# Fitting a minibinder to a Rhizobium transglutaminase superfamily protein

Let's begin with the surface the binder had to cover. On our target, a transglutaminase superfamily protein from Rhizobium, it ran across several strands and the neighboring helices and loops, mixing arginines with aromatic and aliphatic side chains.

The target sequence, possibly one domain of the protein: MRKAFYASQSIYSERGPYREALMLGGDAPELTARWIGSFMQHPRGAESKERGFTTKQVIDLELRSVTEILAVAAERNLLEGDPTQIKIGGLCRDFAILAASAFRAKGIPARLRVGFADYIVPDFWEDHWLCEWHDGQHWKRLDVEFAAAGGASFNTLDVPRERFLTANEAWFRIKDEPSIGSRFGVSSLNLGGGVVRRGKPASRDRSPA

The starting minibinder, 75 residues long: MEEPETTEEALRLALKAVDDPDGDEEIADYMDELSELFASDAIFAALGEIAKARGDKERVREIFEEFLEEVERRR

Computed backbone of the complex, before any changes:
């Protein structure tokens, strides 16, 4: 039941007229991640640190769905691999939902998984989004951005359980060691302590993504 | 654990579990159900705040109640 449900698109993962584009990412999770990385750029990622993140890419962060993102990718000829074009600015959520959409287009069950990762900011559990996908036997945790970038010291195609905690896993972890609660949160906004992360607004609809 | 079909049901069951001295596993299970039922930034931010408030049951209840009120207002 749940696997079939996660093979269906949601309003955020819906592809619109871009089913063919989603098939370009290949069947392997590494190829899917590299494909997404070929047209998406995170403001705090390695490419942005090296080349900057333009005002156009900041505006791109307002895109809300796979259909909107792929429409911009098509308009900029990014799906054709034009290296002179500016990649689309996006956050970890956008990378994850694109991967879920691509897997679902291929009939592979996929869903978003939100929680906390210890590999983004030293000594900190940063709010983070992964794409989980089902290989026929187990749910696997793909970190799309880190897989696309390469060079991580851990398996980005199935993030180890000790490197990423879901909200309920964090609940039990903090139960066992309450003092670590201050190490969970959002550092990515550069807005100061206590600011709750507000990634791109989402619909109030149920979404299994 | 009861299996909620809606966000409203999950929140009401989570609130009931907050008052139960043995309810910790149920709270965590309902947090997982909420994350699967509604993949919105607001839900995930609230769940993260709940996880960080572990050990302060009054604060946990407040967050669930605030979210339930939001869900009911938007019905």
């Amino acid at each position: 039941m749940r696997k079939a449900f996660y093979a269906s698109q949601s309003i955020y993962s819906e592809r619109g007229p871009y089913r063919e584009a989603l098939m370009l990412g290949g069947d392997a999770p590494e190829l899917t991640a590299r494909w997404i990385g070929s047209f998406m750029q995170h403001p705090r990622g390695a490419e942005s640190k090296e080349r900057g993140f333009t005002t156009k890419q900041v505006i791109d962060l307002e895109l809300r769905s796979v259909t909107e993102i792929l429409a911009v990718a098509a308009e900029r000829n990014l799906l054709e691999g034009d290296p002179t074009q500016i990649k689309i600015g996006g956050l970890c959520r956008d990378f994850a939902i694109l991967a879920a959409s691509a897997f679902r287009a291929k009939g592979i069950p996929a869903r978003l998984r939100v929680g906390f990762a210890d590999y983004i900011v030293p000594d900190f559990w940063e709010d983070h989004w992964l794409c989980e996908w089902h290989d026929g036997q187990h749910w696997k945790r793909l970190d799309v951005e880190f897989a696309a970038a390469g060079g991580a010291s851990f398996n980005t195609l199935d993030v180890p359980r000790e490197r990423f905690l879901t909200a309920n896993e964090a609940w039990f972890r903090i139960k066992d060691e309450p003092s670590i609660g201050s190490r969970f949160g959002v550092s990515s906004l550069n807005l100061g302590g206590g600011v709750v992360r507000r990634g791109k607004p989402a619909s109030r609809d149920r979404s299994p993504a | 654990m009861e299996e909620p079909e809606t966000t409203e049901e999950a929140l009401r069951l989570a609130l009931k579990a907050v008052d139960d001295p043995d309810g910790d596993e149920e709270i965590a299970d309902y947090m997982d159900e909420l994350s699967e039922l509604f993949a919105s930034d607001a839900i995930f931010a609230a769940l993260g705040e709940i996880a960080k408030a572990r050990g302060d049951k009054e604060r946990v209840r407040e967050i669930f109640e605030e979210f339930l009120e939001e869900v009911e207002r938007r019905r």

Every structure and outcome here was computed, with each interface judged from a prediction and nothing measured. A script chose the swaps, and each variant was built on and compared with the best design so far, which I'll call the working design.

## D41S and E49I

We began with an aspartate in a binder loop and a glutamate in helix 3. Neither had assignable contacts, since the starting design could not be placed reliably on the target. The swaps were expected to hurt. Placement remained uncertain, so contacts offered no explanation, and we kept the starting design.

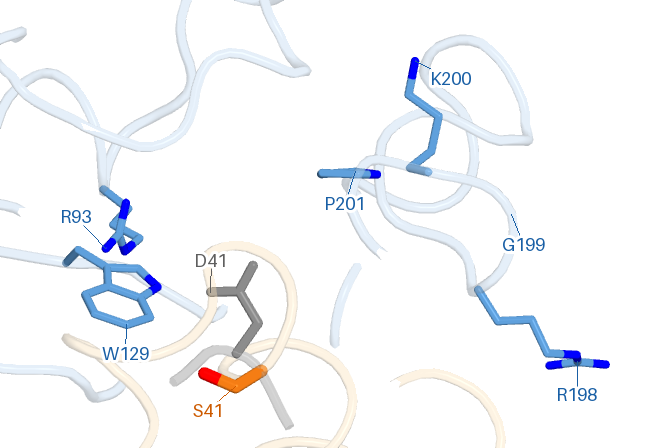
D41S, with the old side chain in gray, the new one in orange, and target residues including R93, W129 and R198 in blue. Only one of the repeated predictions is pictured each time, with dashes for its possible hydrogen bonds; some don't hold up in repeat predictions, and the text doesn't count them.

## E36D and F44P

Next, an acid in helix 2 was shortened and a phenylalanine in helix 3 became proline, again with no dependable contacts beforehand. This pair was expected to enhance affinity greatly, and it became the working design.

Now we had an interface to read. Binder D36 formed a salt bridge with target R104, rested against R111 and hydrogen-bonded to the L112 backbone. Binder P44 lay against target V114, D127 and W129. Plausibly the short acid suited that basic patch, while the compact proline ring fitted against the strands. Either swap, or both, could have been responsible.

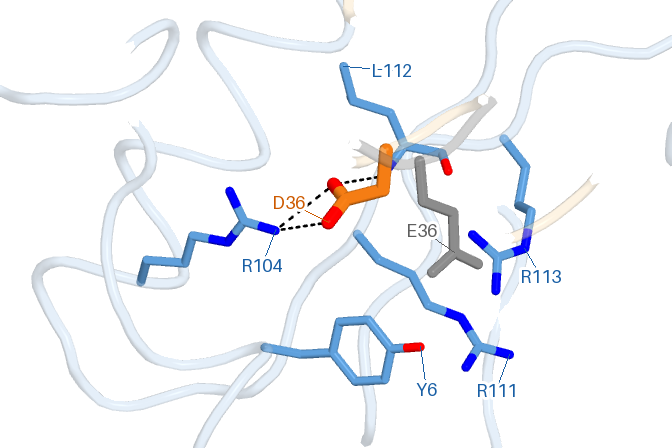
E36D among target R104, R111 and L112, with the old binder laid onto the new pose.

## E3K and E66Y

Binder E3, in the opening loop, touched target R2, while E66 in helix 4 had no regular partner. A large reduction in affinity was expected from swapping them. The binder moved, its new Y66 met target V195, and its opening loop let go of target R2 and F5. Lysine may have been repelled by the arginine, though the tyrosine could also have driven the move.

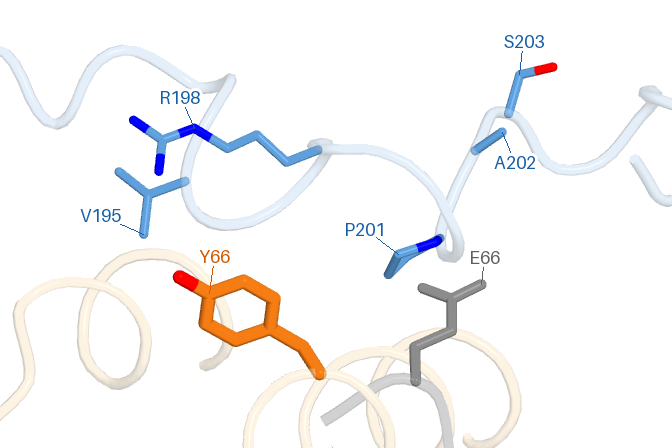
E66Y with target V195, R198 and P201.

## D24P and I27F

Both old residues sat in helix 2 against target W171, and D24 also formed a salt bridge with target K175. The variant was expected to hurt badly. It had no trustworthy placement. Proline might have distorted the helix, or phenylalanine might have crowded the tryptophan.

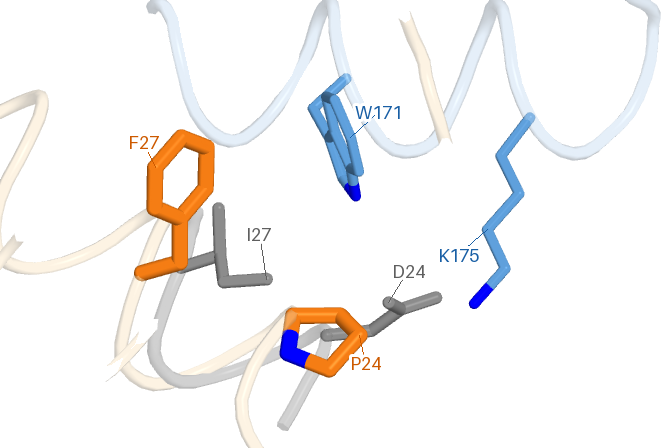
D24P and I27F beside target W171 and K175.

## I43V and R54K

In helix 3, I43 leaned on target W129. Loop residue R54 touched target W171, I174 and the like-charged K175, and hydrogen-bonded to the W171 backbone. These swaps were expected to reduce affinity sharply.

The binder shifted, leaving V43 only grazing target V114 and W129, and K54 touching just target I174. Valine may have been too small to cover the strands, though the two effects could not be separated.

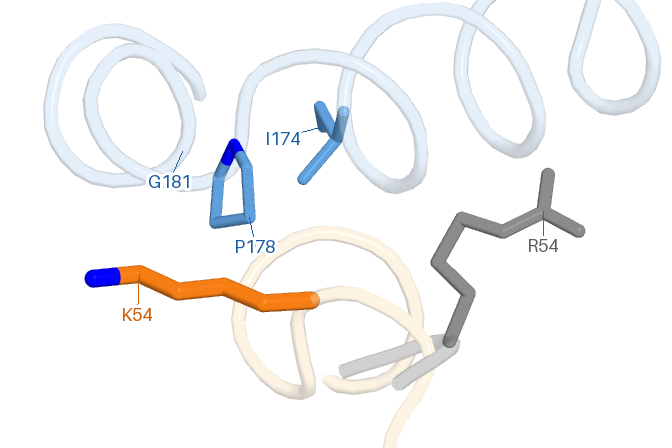
R54K near target I174, P178 and G181, with the old binder laid onto the new pose.

## D32Y and R74W

Binder D32, in helix 2, nestled against target R113 and N168, with hydrogen bonds to R113 and the backbone of A167 and N168. Binder R74, in helix 4, made no lasting contact. Here the expectation was a steep loss of affinity. No reliable pose remained, perhaps because tyrosine was too bulky for the aspartate's polar niche.

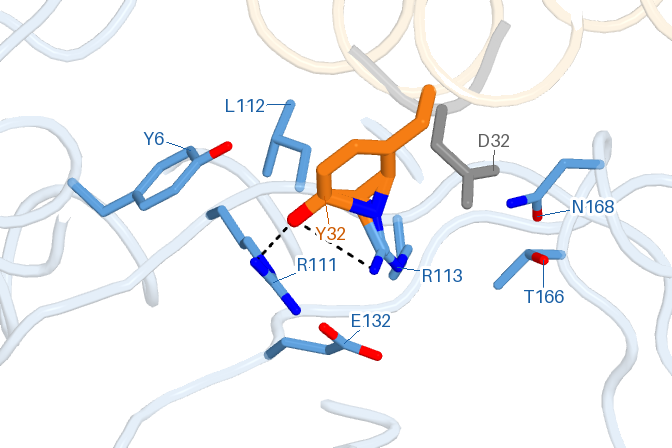
D32Y among target R111, R113, T166 and N168.

## D32L and I63W

The same aspartate, against target R113 and N168, now became leucine, while helix 4's I63, with no steady partner, became tryptophan. This too was expected to hurt considerably.

Binder L32 kept the packing but lost the hydrogen bonds. Binder W63 reached target G199 and P201, and the shifted binder released target R2 and F5. Losing polar bonds was one plausible cost, and accommodating the tryptophan another.

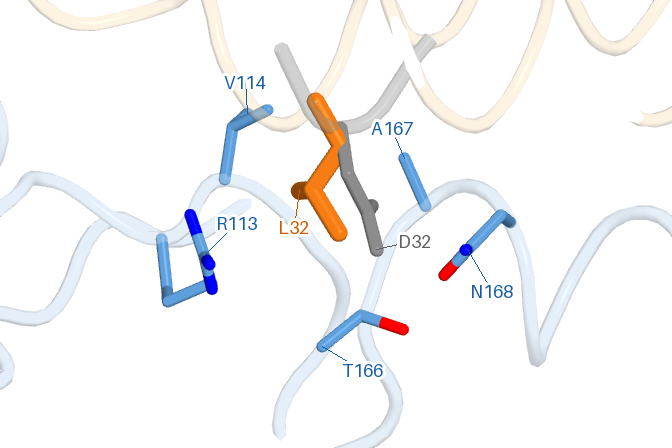
D32L with target R113, A167 and N168.

## I63L and F67A

Neither of these helix 4 residues touched the target consistently. Swapping them was expected to reduce affinity substantially. The replacements made no steady contact either, yet the binder moved and its E33 lost a salt bridge to target R113. Perhaps F67 supported the binder's own fold, something the interface contacts could not tell us.

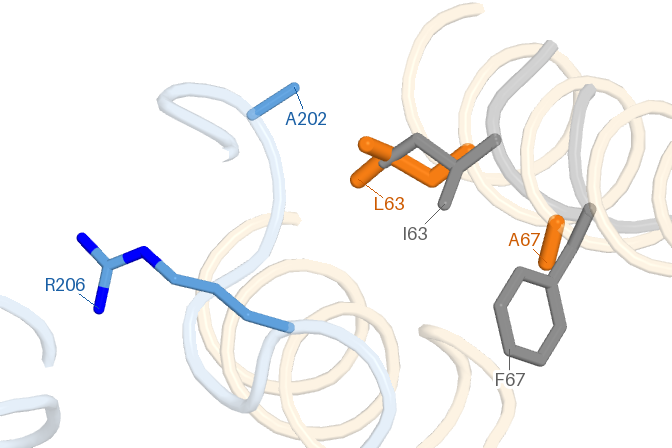
I63L and F67A with target A202 and R206.

## A28G and F67L

Binder A28, in helix 2, tucked against target N168, W171 and F172, whereas binder F67 had no stable target contact. The pair was expected to hurt a great deal. The pose changed, G28 only brushed those same neighbors, and L67 found no partner. Glycine removes a methyl group and tends to loosen helices, though losing F67 may also have mattered.

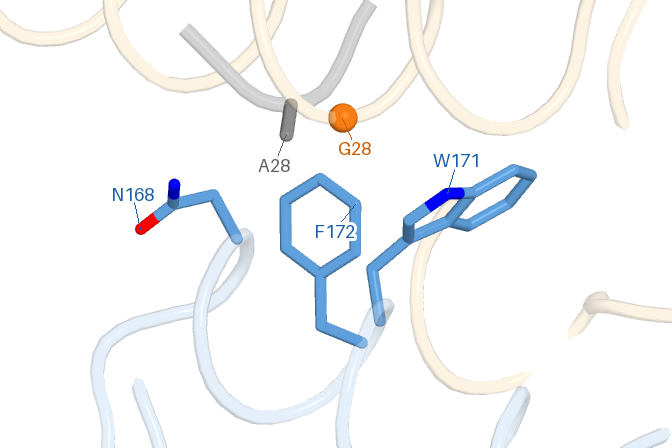
A28G against target N168, W171 and F172.

## L47F and A51I

Along helix 3, L47 rested on target V114 and A167, and A51 just skimmed target W171 and I174. A large enhancement of affinity was expected, and both swaps joined the working design.

Binder F47 kept the leucine's partners, while I51 packed against target F116, W171, I174 and F184. Elsewhere, binder D41 gained a salt bridge to target R93 as binder E33 lost its bridge to target R113. The larger side chains probably filled spare hydrophobic space, though neither was tested alone.

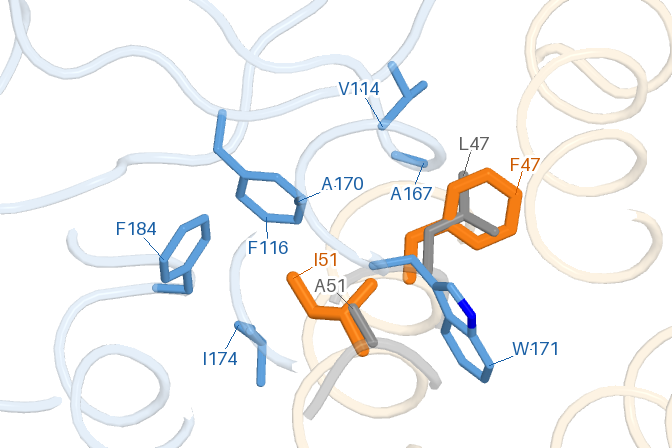
L47F and A51I among target V114, F116, A167, W171, I174 and F184.

## S40A and P44F

Loop residue S40 lightly touched target R93 and W129, and binder P44 sat on target V114, D127 and W129. Replacing them was expected to reduce affinity severely.

In a shifted pose, A40 grazed target S10 and Y12, while F44 met target R93, W129 and R197, hydrogen-bonding to the last through their backbones. The phenyl ring may simply not have fitted where proline had been.

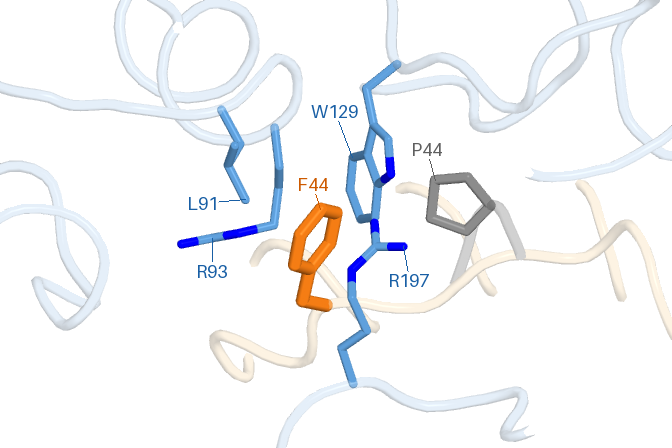
P44F with target R93, W129 and R197, the old binder laid onto the new pose.

## E25D and S35N

Back in helix 2, E25 touched target F172. Binder S35 lay against target R113 and V114, hydrogen-bonding to the latter's backbone. The swaps were expected to hurt markedly.

Both replacements kept those contacts, with D25 adding a salt bridge to target K175 and N35 a hydrogen bond to target R113. But the binder moved, its opening loop lost packing, and its D29 lost a hydrogen bond to target N168. The local gains apparently failed to cover those losses.

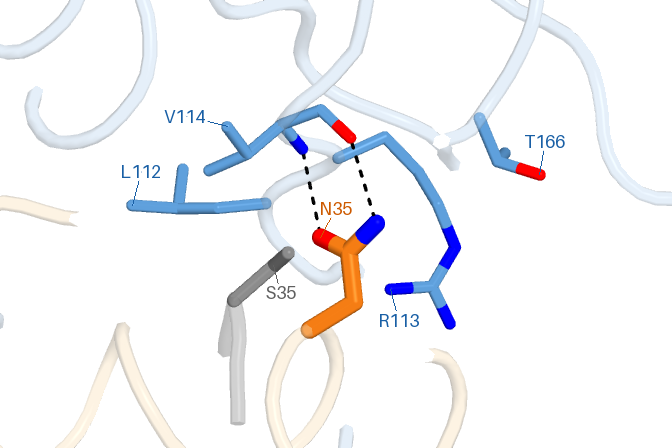
S35N beside target R113, V114 and T166.

## D32Y and P44Y

Here tyrosines replaced binder D32, hydrogen-bonded to target R113, T166, A167 and N168, and binder P44, seated on target V114, D127 and W129. Affinity was expected to fall steeply. The binder could no longer be positioned with confidence, consistent with limited room at one or both sites.

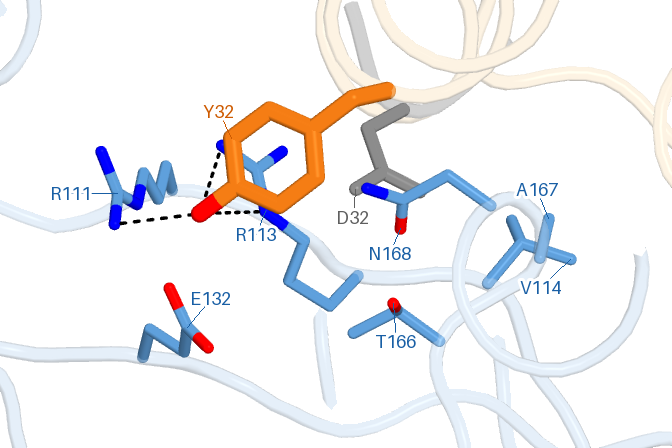
D32Y with target R113, T166, A167 and N168.

## D24V and D41L

Two binder aspartates turned hydrophobic: D24, which touched target W171, and D41, which paired with target R93. This was expected to hurt greatly. No dependable pose emerged. Leucine cannot form a salt bridge, and valine is less suited than aspartate to the start of a helix, so either could have contributed.

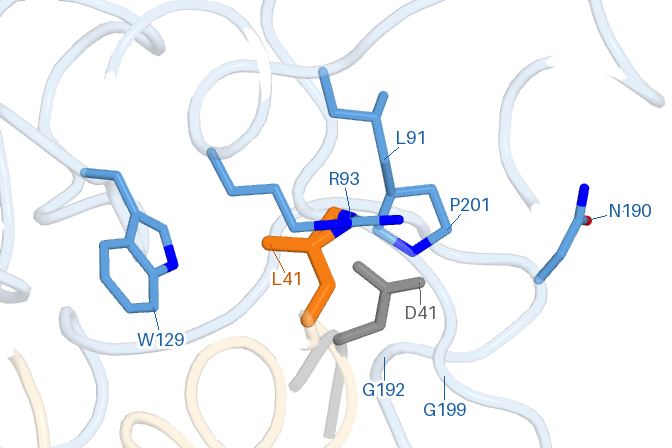
D41L near target L91, R93 and W129.

## E3K and A28Q

Binder E3 still rested on target R2, and binder A28 on target N168, W171 and F172. The expected result was a major reduction in affinity. With placement uncertain, I could only infer that glutamine overfilled the alanine's niche, or that lysine sat poorly beside arginine.

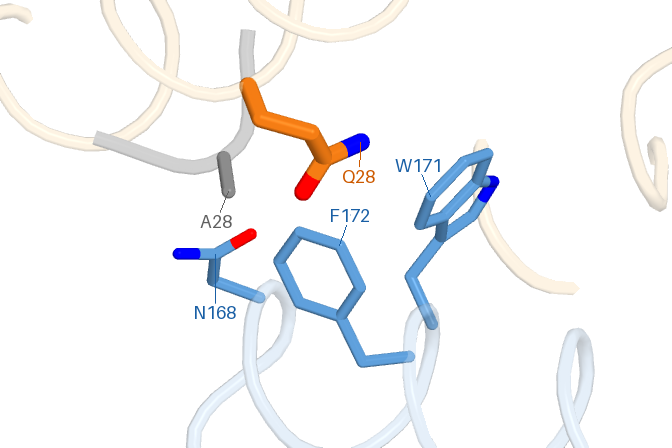
A28Q facing target N168, W171 and F172.

## I43L and R54P

By now binder I43 touched target V114 and W129, while binder R54 lay along target W171, I174 and the positively charged K175. These swaps were expected to help, and the working design took on both.

Binder L43 kept the same partners, and P54 touched only target W171. The backbone of binder F38 gained a hydrogen bond to target Y12, although binder D32 lost its bonds to target T166 and A167. Proline may have relieved charge repulsion, and leucine, unlike the earlier valine, preserved the isoleucine's bulk.

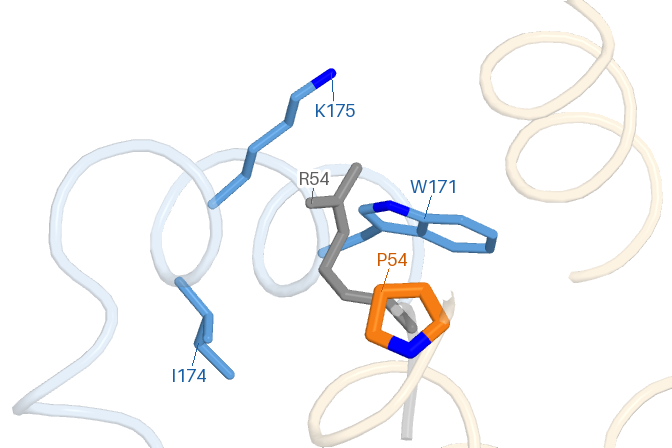
R54P with target W171, I174 and K175.

## I50F and F67L

Binder I50, in helix 3, leaned on target W171, while binder F67 still lacked a regular partner. The variant was expected to reduce affinity strongly. Its F50 stayed on the tryptophan and L67 made no steady contact, but the binder shifted and its opening loop lost target R2 and F5. Crowding at position 50 or a weakened binder core could have explained it.

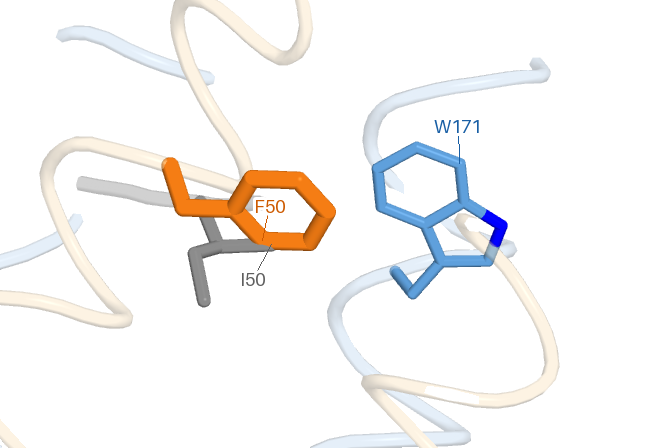
I50F beside target W171.

## What this target wanted

The best design carried E36D, I43L, F44P, L47F, A51I and R54P. It had a confidently predicted interface and was expected to have far greater affinity than the start.

Its sequence: MEEPETTEEALRLALKAVDDPDGDEEIADYMDELSDLFASDALPAAFGEIIKAPGDKERVREIFEEFLEEVERRR

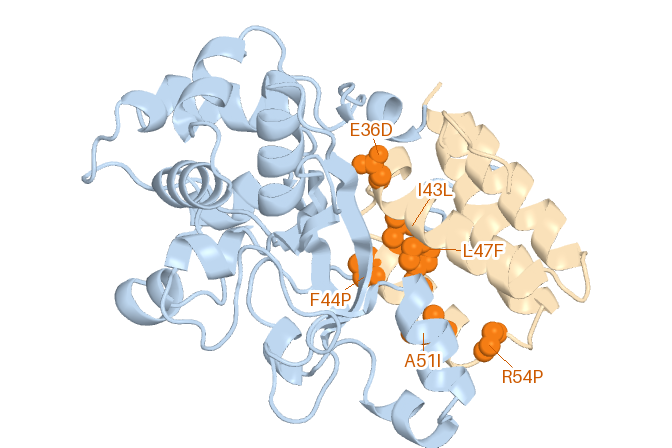
The whole final complex, with the target in pale blue, the binder in pale orange, and side chains that differ from the start as orange spheres.

So what should you take away? The predictions favored an interface carried mainly by helices 2 and 3. At the polar sites they favored short binder side chains: D36 by target R104, D32 and S35 by target R113, and loop residue D41 by target R64 and R93.

On the hydrophobic surface, they favored matching size to space. Binder L43 and the compact P44 covered target V114 and W129, with binder F47 alongside. Around target W171 sat the binder's small A28, its aliphatic I27, I50 and I51, and the uncharged P54.

They disfavored variants with large or hydrophobic residues at binder position 32, aromatics at 44, glycine or glutamine at 28, lysine at 3, or a smaller residue at 67, even though F67 made no steady target contact. Since every swap came with a partner, these preferences remained inferences. And an added contact was no guarantee, because several variants made new ones while their predicted affinity fell.